The target is a DUF7522 family protein from Haladaptataceae.

Target sequence: MRERVNRLADELKTELGDDIHGVFYGDFVHADYSVSYLHEGVQESFTPAEIRTLVDVVVDEQIVPHDHDELTHLLGDLDFTIRSFENSTHFLVWNSMENEGVFVGTSSDPTCFTPTVAALHSLVLHD

Starting binder sequence: MKEYYRFLFEFIKPESGLRYTKEFYLPKDDSNLTDKELGEKVLPAFLEGLKAFKELVKESEKKQ

Structure prediction before any mutation:
Amino acid sequence: MRERVNRLADELKTELGDDIHGVFYGDFVHADYSVSYLHEGVQESFTPAEIRTLVDVVVDEQIVPHDHDELTHLLGDLDFTIRSFENSTHFLVWNSMENEGVFVGTSSDPTCFTPTVAALHSLVLHD
Amino acid sequence: MKEYYRFLFEFIKPESGLRYTKEFYLPKDDSNLTDKELGEKVLPAFLEGLKAFKELVKESEKKQ
């Protein structure tokens, strides 16, 4: 998990530059997750404690649809949730059986969408 | 059992409490896509939702 997520973060840094804001992975339900990448601008704006609070609140809300998906038995698991805010886009892939996932935050620039989805799909598919 | 690439989009403006949710499904059997091609196929659906949400935000702001 760690090595593949670190490679994903490196790929996104190359493709997105300053538009990649953060990459987090692990068990967000039990707050047992790691930081693979955090943009310098985010580190300058927030303390480590503030970052964990933000991630805990934002990601926990984003997991809910993955755990309560009524269509799983017909269509398969929910692969991605993608939340769009004014200044950021949040991508989550989540495995509810293992309580494990990867969260990526980017700027709201639509050019971030395809590379981020592609990188996350590659990680899940080849896992 | 039939499986899909499944995406849930949420468009959120916390200051006004506005939210818009859109789902997108792509059947895996009809798809022979690379990772990049998958992202490119999904992007138009995301942009359509974003456009719809931006219109909702504009309407909300005109009523204030």

Every complex described here is a computed model, and every binding outcome is predicted from those models rather than measured.

The first mutant makes the binder changes L8V and L43Y, and predicted binding stays about level. The shorter V8 keeps its strand's backbone hydrogen bonds to target F80 and I82, while trading side-chain contact with P65 and L78 for H66. On the binder's helix, Y43 meets target F113 as the leucine does. The starting design remains the running best.

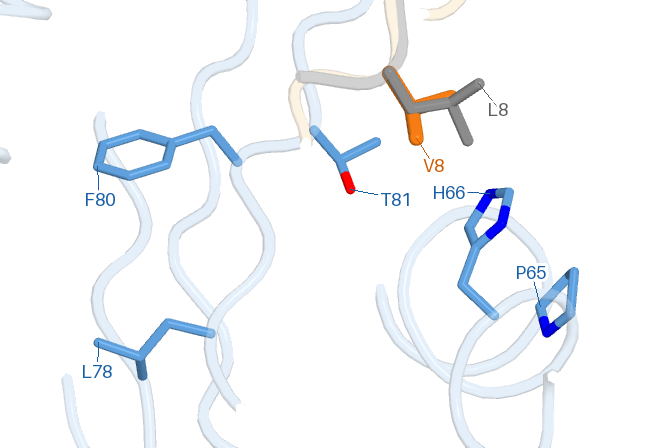
L8V is shown with target P65, H66, L78, F80 and T81, with the old side chain gray, the new one orange and the target blue. Only one of the repeated predictions is pictured each time, with dashes for its possible hydrogen bonds; some don't hold up in repeat predictions, and the text doesn't count them.

Y4R with F11D gives a large predicted loss. In the running best, these residues lie near opposite ends of the binder's first strand, Y4 against target L75 and F11 against target S84. The mutant cannot be placed reliably on the target. Exchanging two aromatic rings for charges may unsettle the strand, and both changes are dropped.

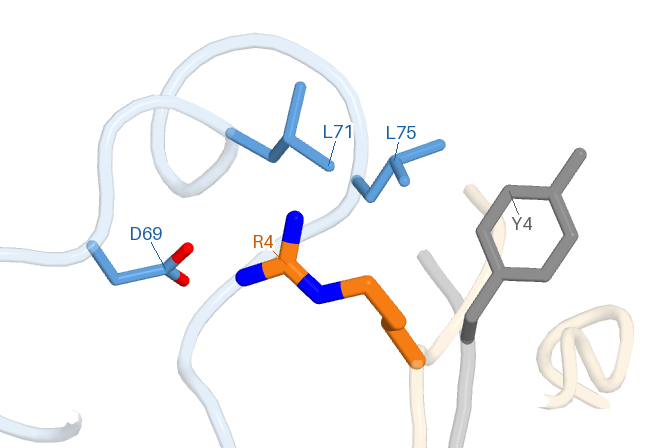
Y4R is overlaid on the earlier pose beside target D69, L71 and L75.

F46I and L47R also bring a large predicted loss and are discarded. From the binder's helix, F46 spans target I82, S84 and F113, while L47 touches target P110. With no dependable model of the mutant complex, one can only infer that a smaller side chain and a new charge together suit this mostly nonpolar patch poorly.

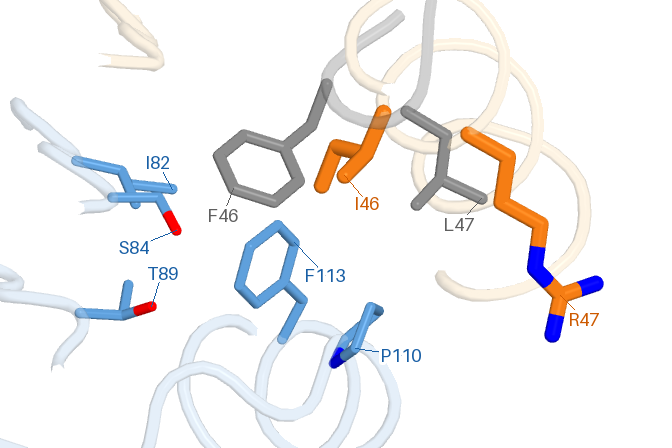
F46I and L47R appear with target I82, S84, T89, P110 and F113.

Pairing G39A with L43Y yields a predicted gain and becomes the running best. Binder G39 hardly reaches the target helix, whereas the alanine methyl sits against T114, V117 and A118. Y43 keeps target F113 and adds contact with P110, including a hydrogen bond to its backbone. Since L43Y also appears in the neutral first mutant, filling the small gap at 39 is the likelier cause.

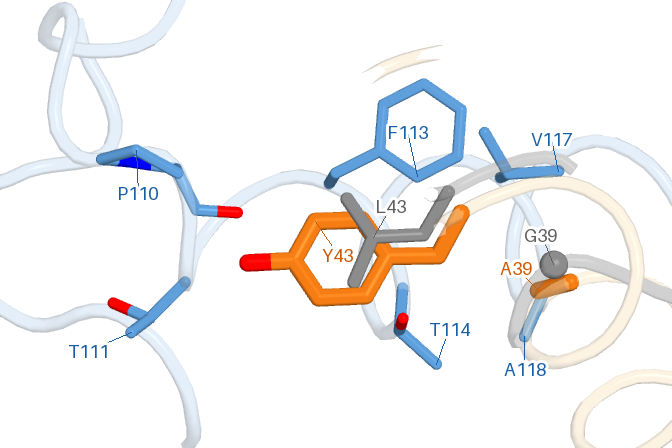
L43Y and G39A are shown with target P110, T111, F113, T114, V117 and A118.

Y5W and D35S produce a predicted gain, and both carry forward. Binder Y5 touches only target H121; tryptophan gives up a hydrogen bond there but spreads across F80, H121, V124 and L125. S35 retains a hydrogen bond to target H121 and bonds to the backbone of S122. Broader nonpolar burial and a compact, uncharged polar group may each help.

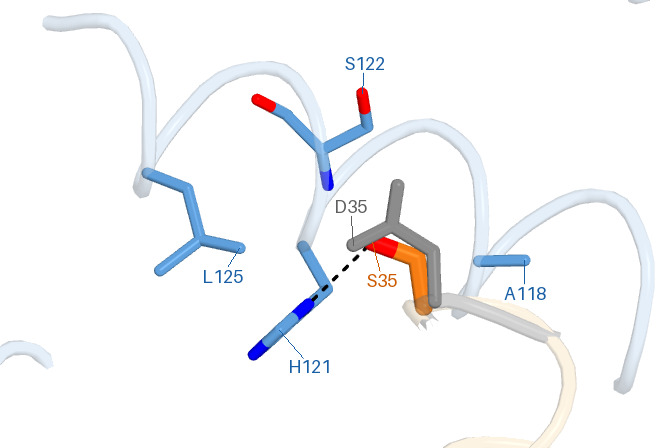
D35S is shown with target A118, H121, S122 and L125.

For Y25V with S35V, the result is a predicted loss. V35 still touches target A118, H121 and S122, but lacks serine's hydroxyl and loses its hydrogen bonds. On the binder's second strand, position 25 shifts from target L71 to L75. The missing bonds are a plausible cause, though removing the tyrosine ring may also matter. Neither change is kept.

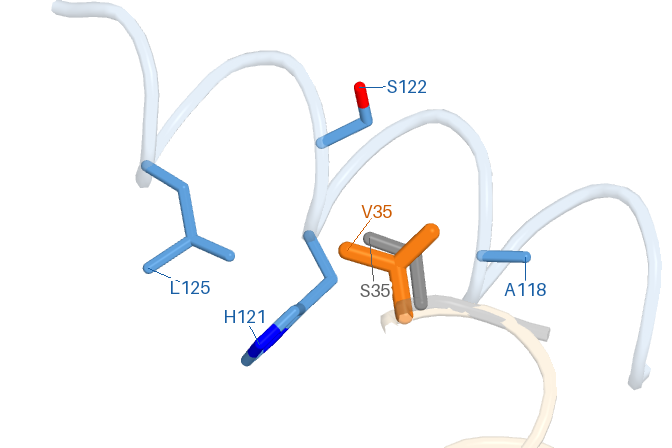
S35V appears beside target A118, H121, S122 and L125.

Combining E15S and S60Y gives a predicted gain and a new running best. E15, in a binder loop, puts a negative charge near target E86, while serine makes no lasting contact. Binder position 60 has no steady target partner before or after. Relief of repulsion is a reasonable inference, although an indirect effect of Y60 cannot be excluded.

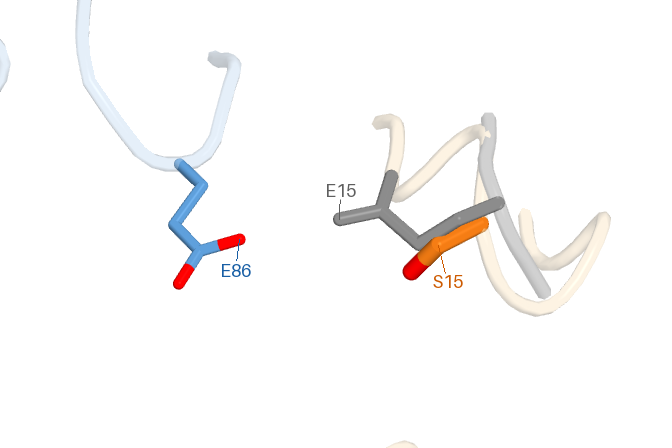
E15S is shown with target E86.

E10Q together with S35Y leads to a predicted loss, so the running best stands. Q10 preserves the strand pairing but replaces a salt bridge to target R83 with a neutral hydrogen bond. Y35 reaches target L125 and bonds to H126, yet forfeits the bonds to H121 and S122. Either trade could be costly, and the second echoes S35V.

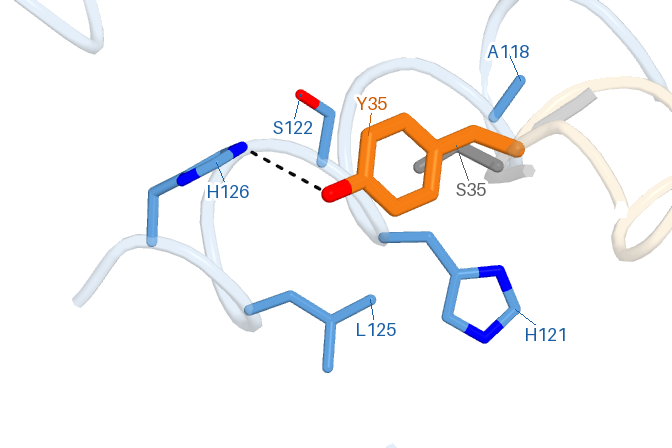
S35Y appears with target A118, H121, S122, L125 and H126.

K36L and Y43L leave predicted binding essentially unchanged and are not adopted. Binder position 36 only grazes target T114 and A118 with either side chain. L43 loses target P110 but holds F113, which suggests that a leucine is enough here.

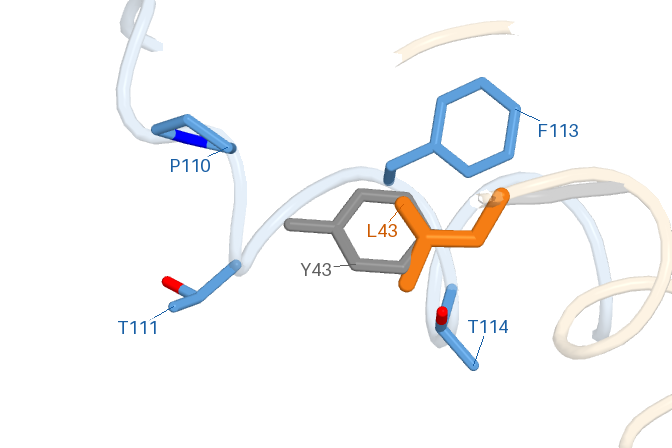
Y43L is shown with target P110, T111, F113 and T114.

With E10P and F11L comes a large predicted loss, and both are set aside. Binder E10 forms backbone hydrogen bonds with target I82 and S84 and a salt bridge with R83, while F11 rests on S84. The mutant has no trustworthy bound arrangement. Proline lacks both the charge and the backbone NH, so disrupted strand pairing is likely, though F11L may contribute.

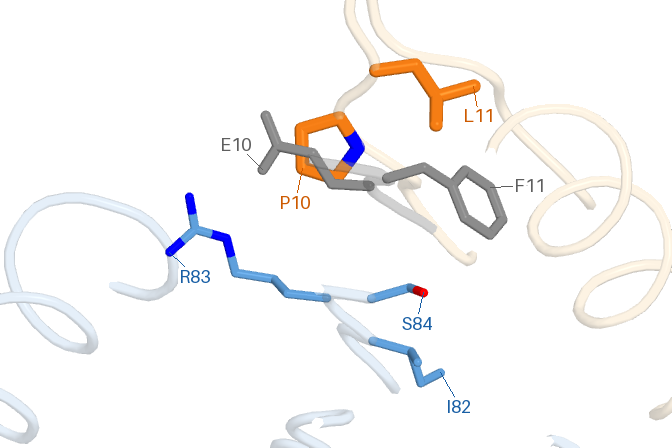
E10P and F11L are overlaid on the earlier pose with target I82, R83 and S84.

M1S plus I12L earns a predicted gain and becomes the running best. Like isoleucine, L12 lies against target R83 and F85 and pairs with the S84 backbone; binder position 1 stays unengaged. Nearby, binder K2 picks up target G76, the D77 backbone and a salt bridge to D79. The changed residues' own contacts do not explain the gain.

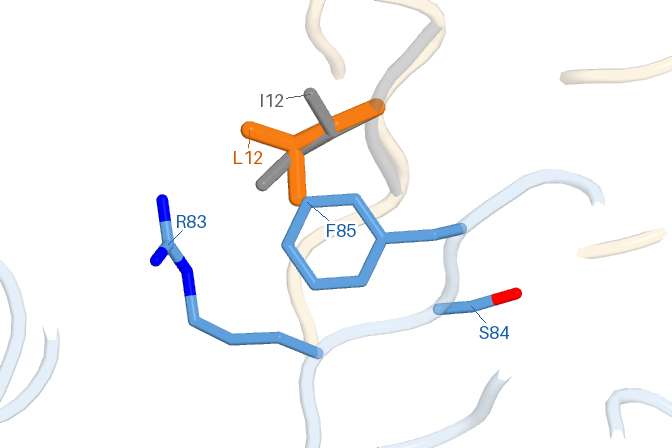
I12L appears with target R83, S84 and F85.

The mutant carrying K2S and K62A shows no appreciable predicted change and is not retained. S2 gives up the lysine's bonds to target D77 and D79 and merely brushes L75 and G76, while binder position 62 has no stable contact either way. The K2 interactions therefore look dispensable, making them a weak explanation for the preceding gain.

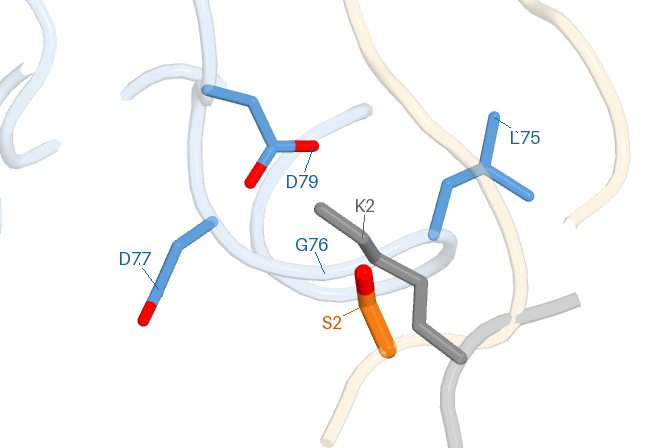
K2S is shown with target L75, G76, D77 and D79.

P14A and E40F result in a large predicted loss, and neither carries forward. In the running best, loop residue P14 touches target F85, and helix residue E40 only skims target T114. No reliable pose emerges for the mutant. A looser loop or an exposed aromatic ring could be responsible, but the contacts cannot decide.

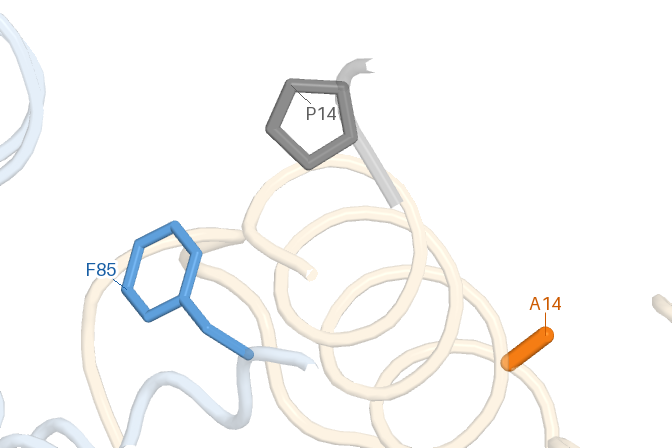
P14A is overlaid on the earlier pose beside target F85.

After L38V and Y43L, predicted binding is about the same, as is the choice of running best. V38 still reaches target H121. L43 keeps target F113 while losing the contact and hydrogen bond with P110, again suggesting that the tyrosine hydroxyl adds little.

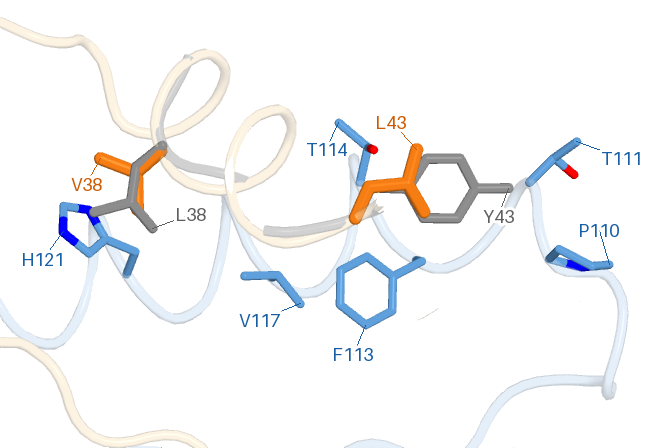
Y43L and L38V appear with target P110, T111, F113, T114, V117 and H121.

R6N paired with A39E incurs a large predicted loss and is dropped. Binder R6 engages target L75, G76, L78, D79 and F80, whereas asparagine retains only L78 and the backbone pairing with F80. E39 touches target T114 but loses V117 and A118. Both the shortened reach along the target loop and a charge in a snug, largely nonpolar site could hurt.

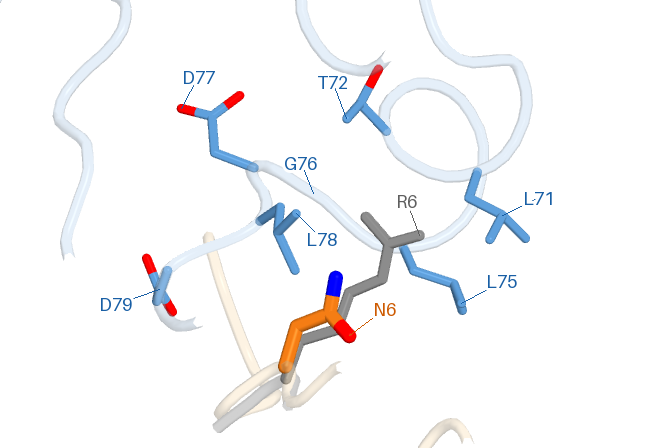
R6N is shown with target L71, T72, L75, G76, D77, L78 and D79.

A39L with F46N registers a predicted loss and is not kept. L39 retains alanine's partners and adds target F113, but N46 loses target I82 and S84, and binder S35 lets go of target S122. Losing the ring at 46 is a plausible cause, consistent with the mutant containing F46I. The bulkier leucine might also push the helices apart.

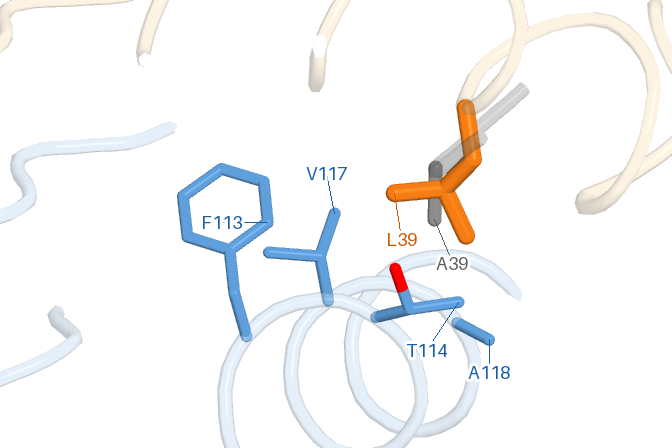
A39L appears with target F113, T114, V117 and A118.

F11T and E40N come out roughly even in predicted binding, leaving the running best in place. T11 still meets target S84, and N40 adds a hydrogen bond to target T114, while binder K13 loses its salt bridge to target E86. Position 11 evidently can do without a ring, perhaps because threonine suits a strand.

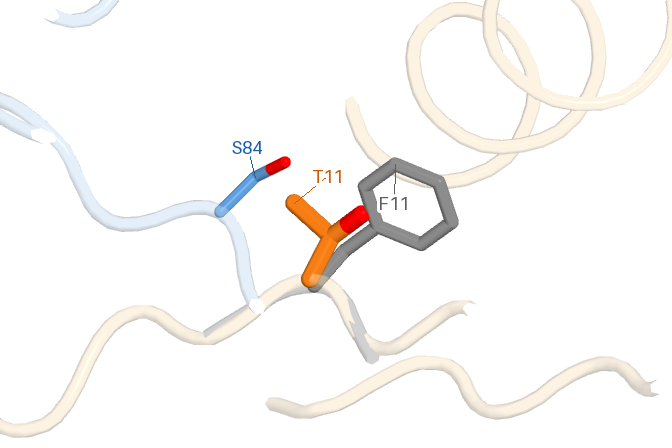
F11T is shown with target S84.

The overall best design carries M1S, Y5W, I12L, E15S, D35S, G39A, L43Y and S60Y, which together give a large predicted gain over the start and a confidently modeled interface.

Final binder sequence: SKEYWRFLFEFLKPSSGLRYTKEFYLPKDDSNLTSKELAEKVYPAFLEGLKAFKELVKEYEKKQ

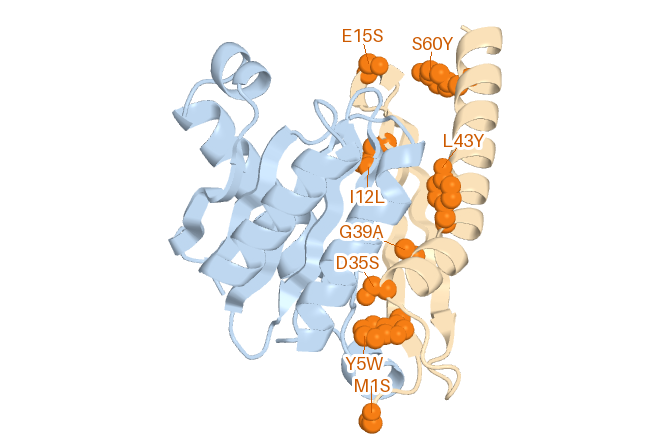
The whole final complex shows the target in pale blue and the binder in pale orange, with side chains that differ from the start as orange spheres.

The predictions favor a binder strand whose positions 6, 8, 10 and 12 pair with the target backbone from D79 to S84. Along it, they favor tryptophan at 5 against target H121 and L125, arginine at 6 along the target loop, an aliphatic residue at 8, glutamate at 10 opposite target R83, and leucine at 12 beside target F85. The following binder loop fares best with proline at 14 and no negative charge at 15, near target E86.

On the binder's helix, the preferred set is a small hydrogen-bonding residue at 35, alanine at 39, leucine or tyrosine at 43 against target F113, and phenylalanine at 46 bridging target I82 and F113. Binder positions 2, 36, 38 and 62 tolerate the substitutions tried. Because changes come in pairs, these individual preferences remain inferences. With that caution, the predictions argue against proline in the pairing strand, charges replacing the rings at 4 and 11, valine or tyrosine at 35, charge or bulk at 39, and smaller side chains at 6 and 46.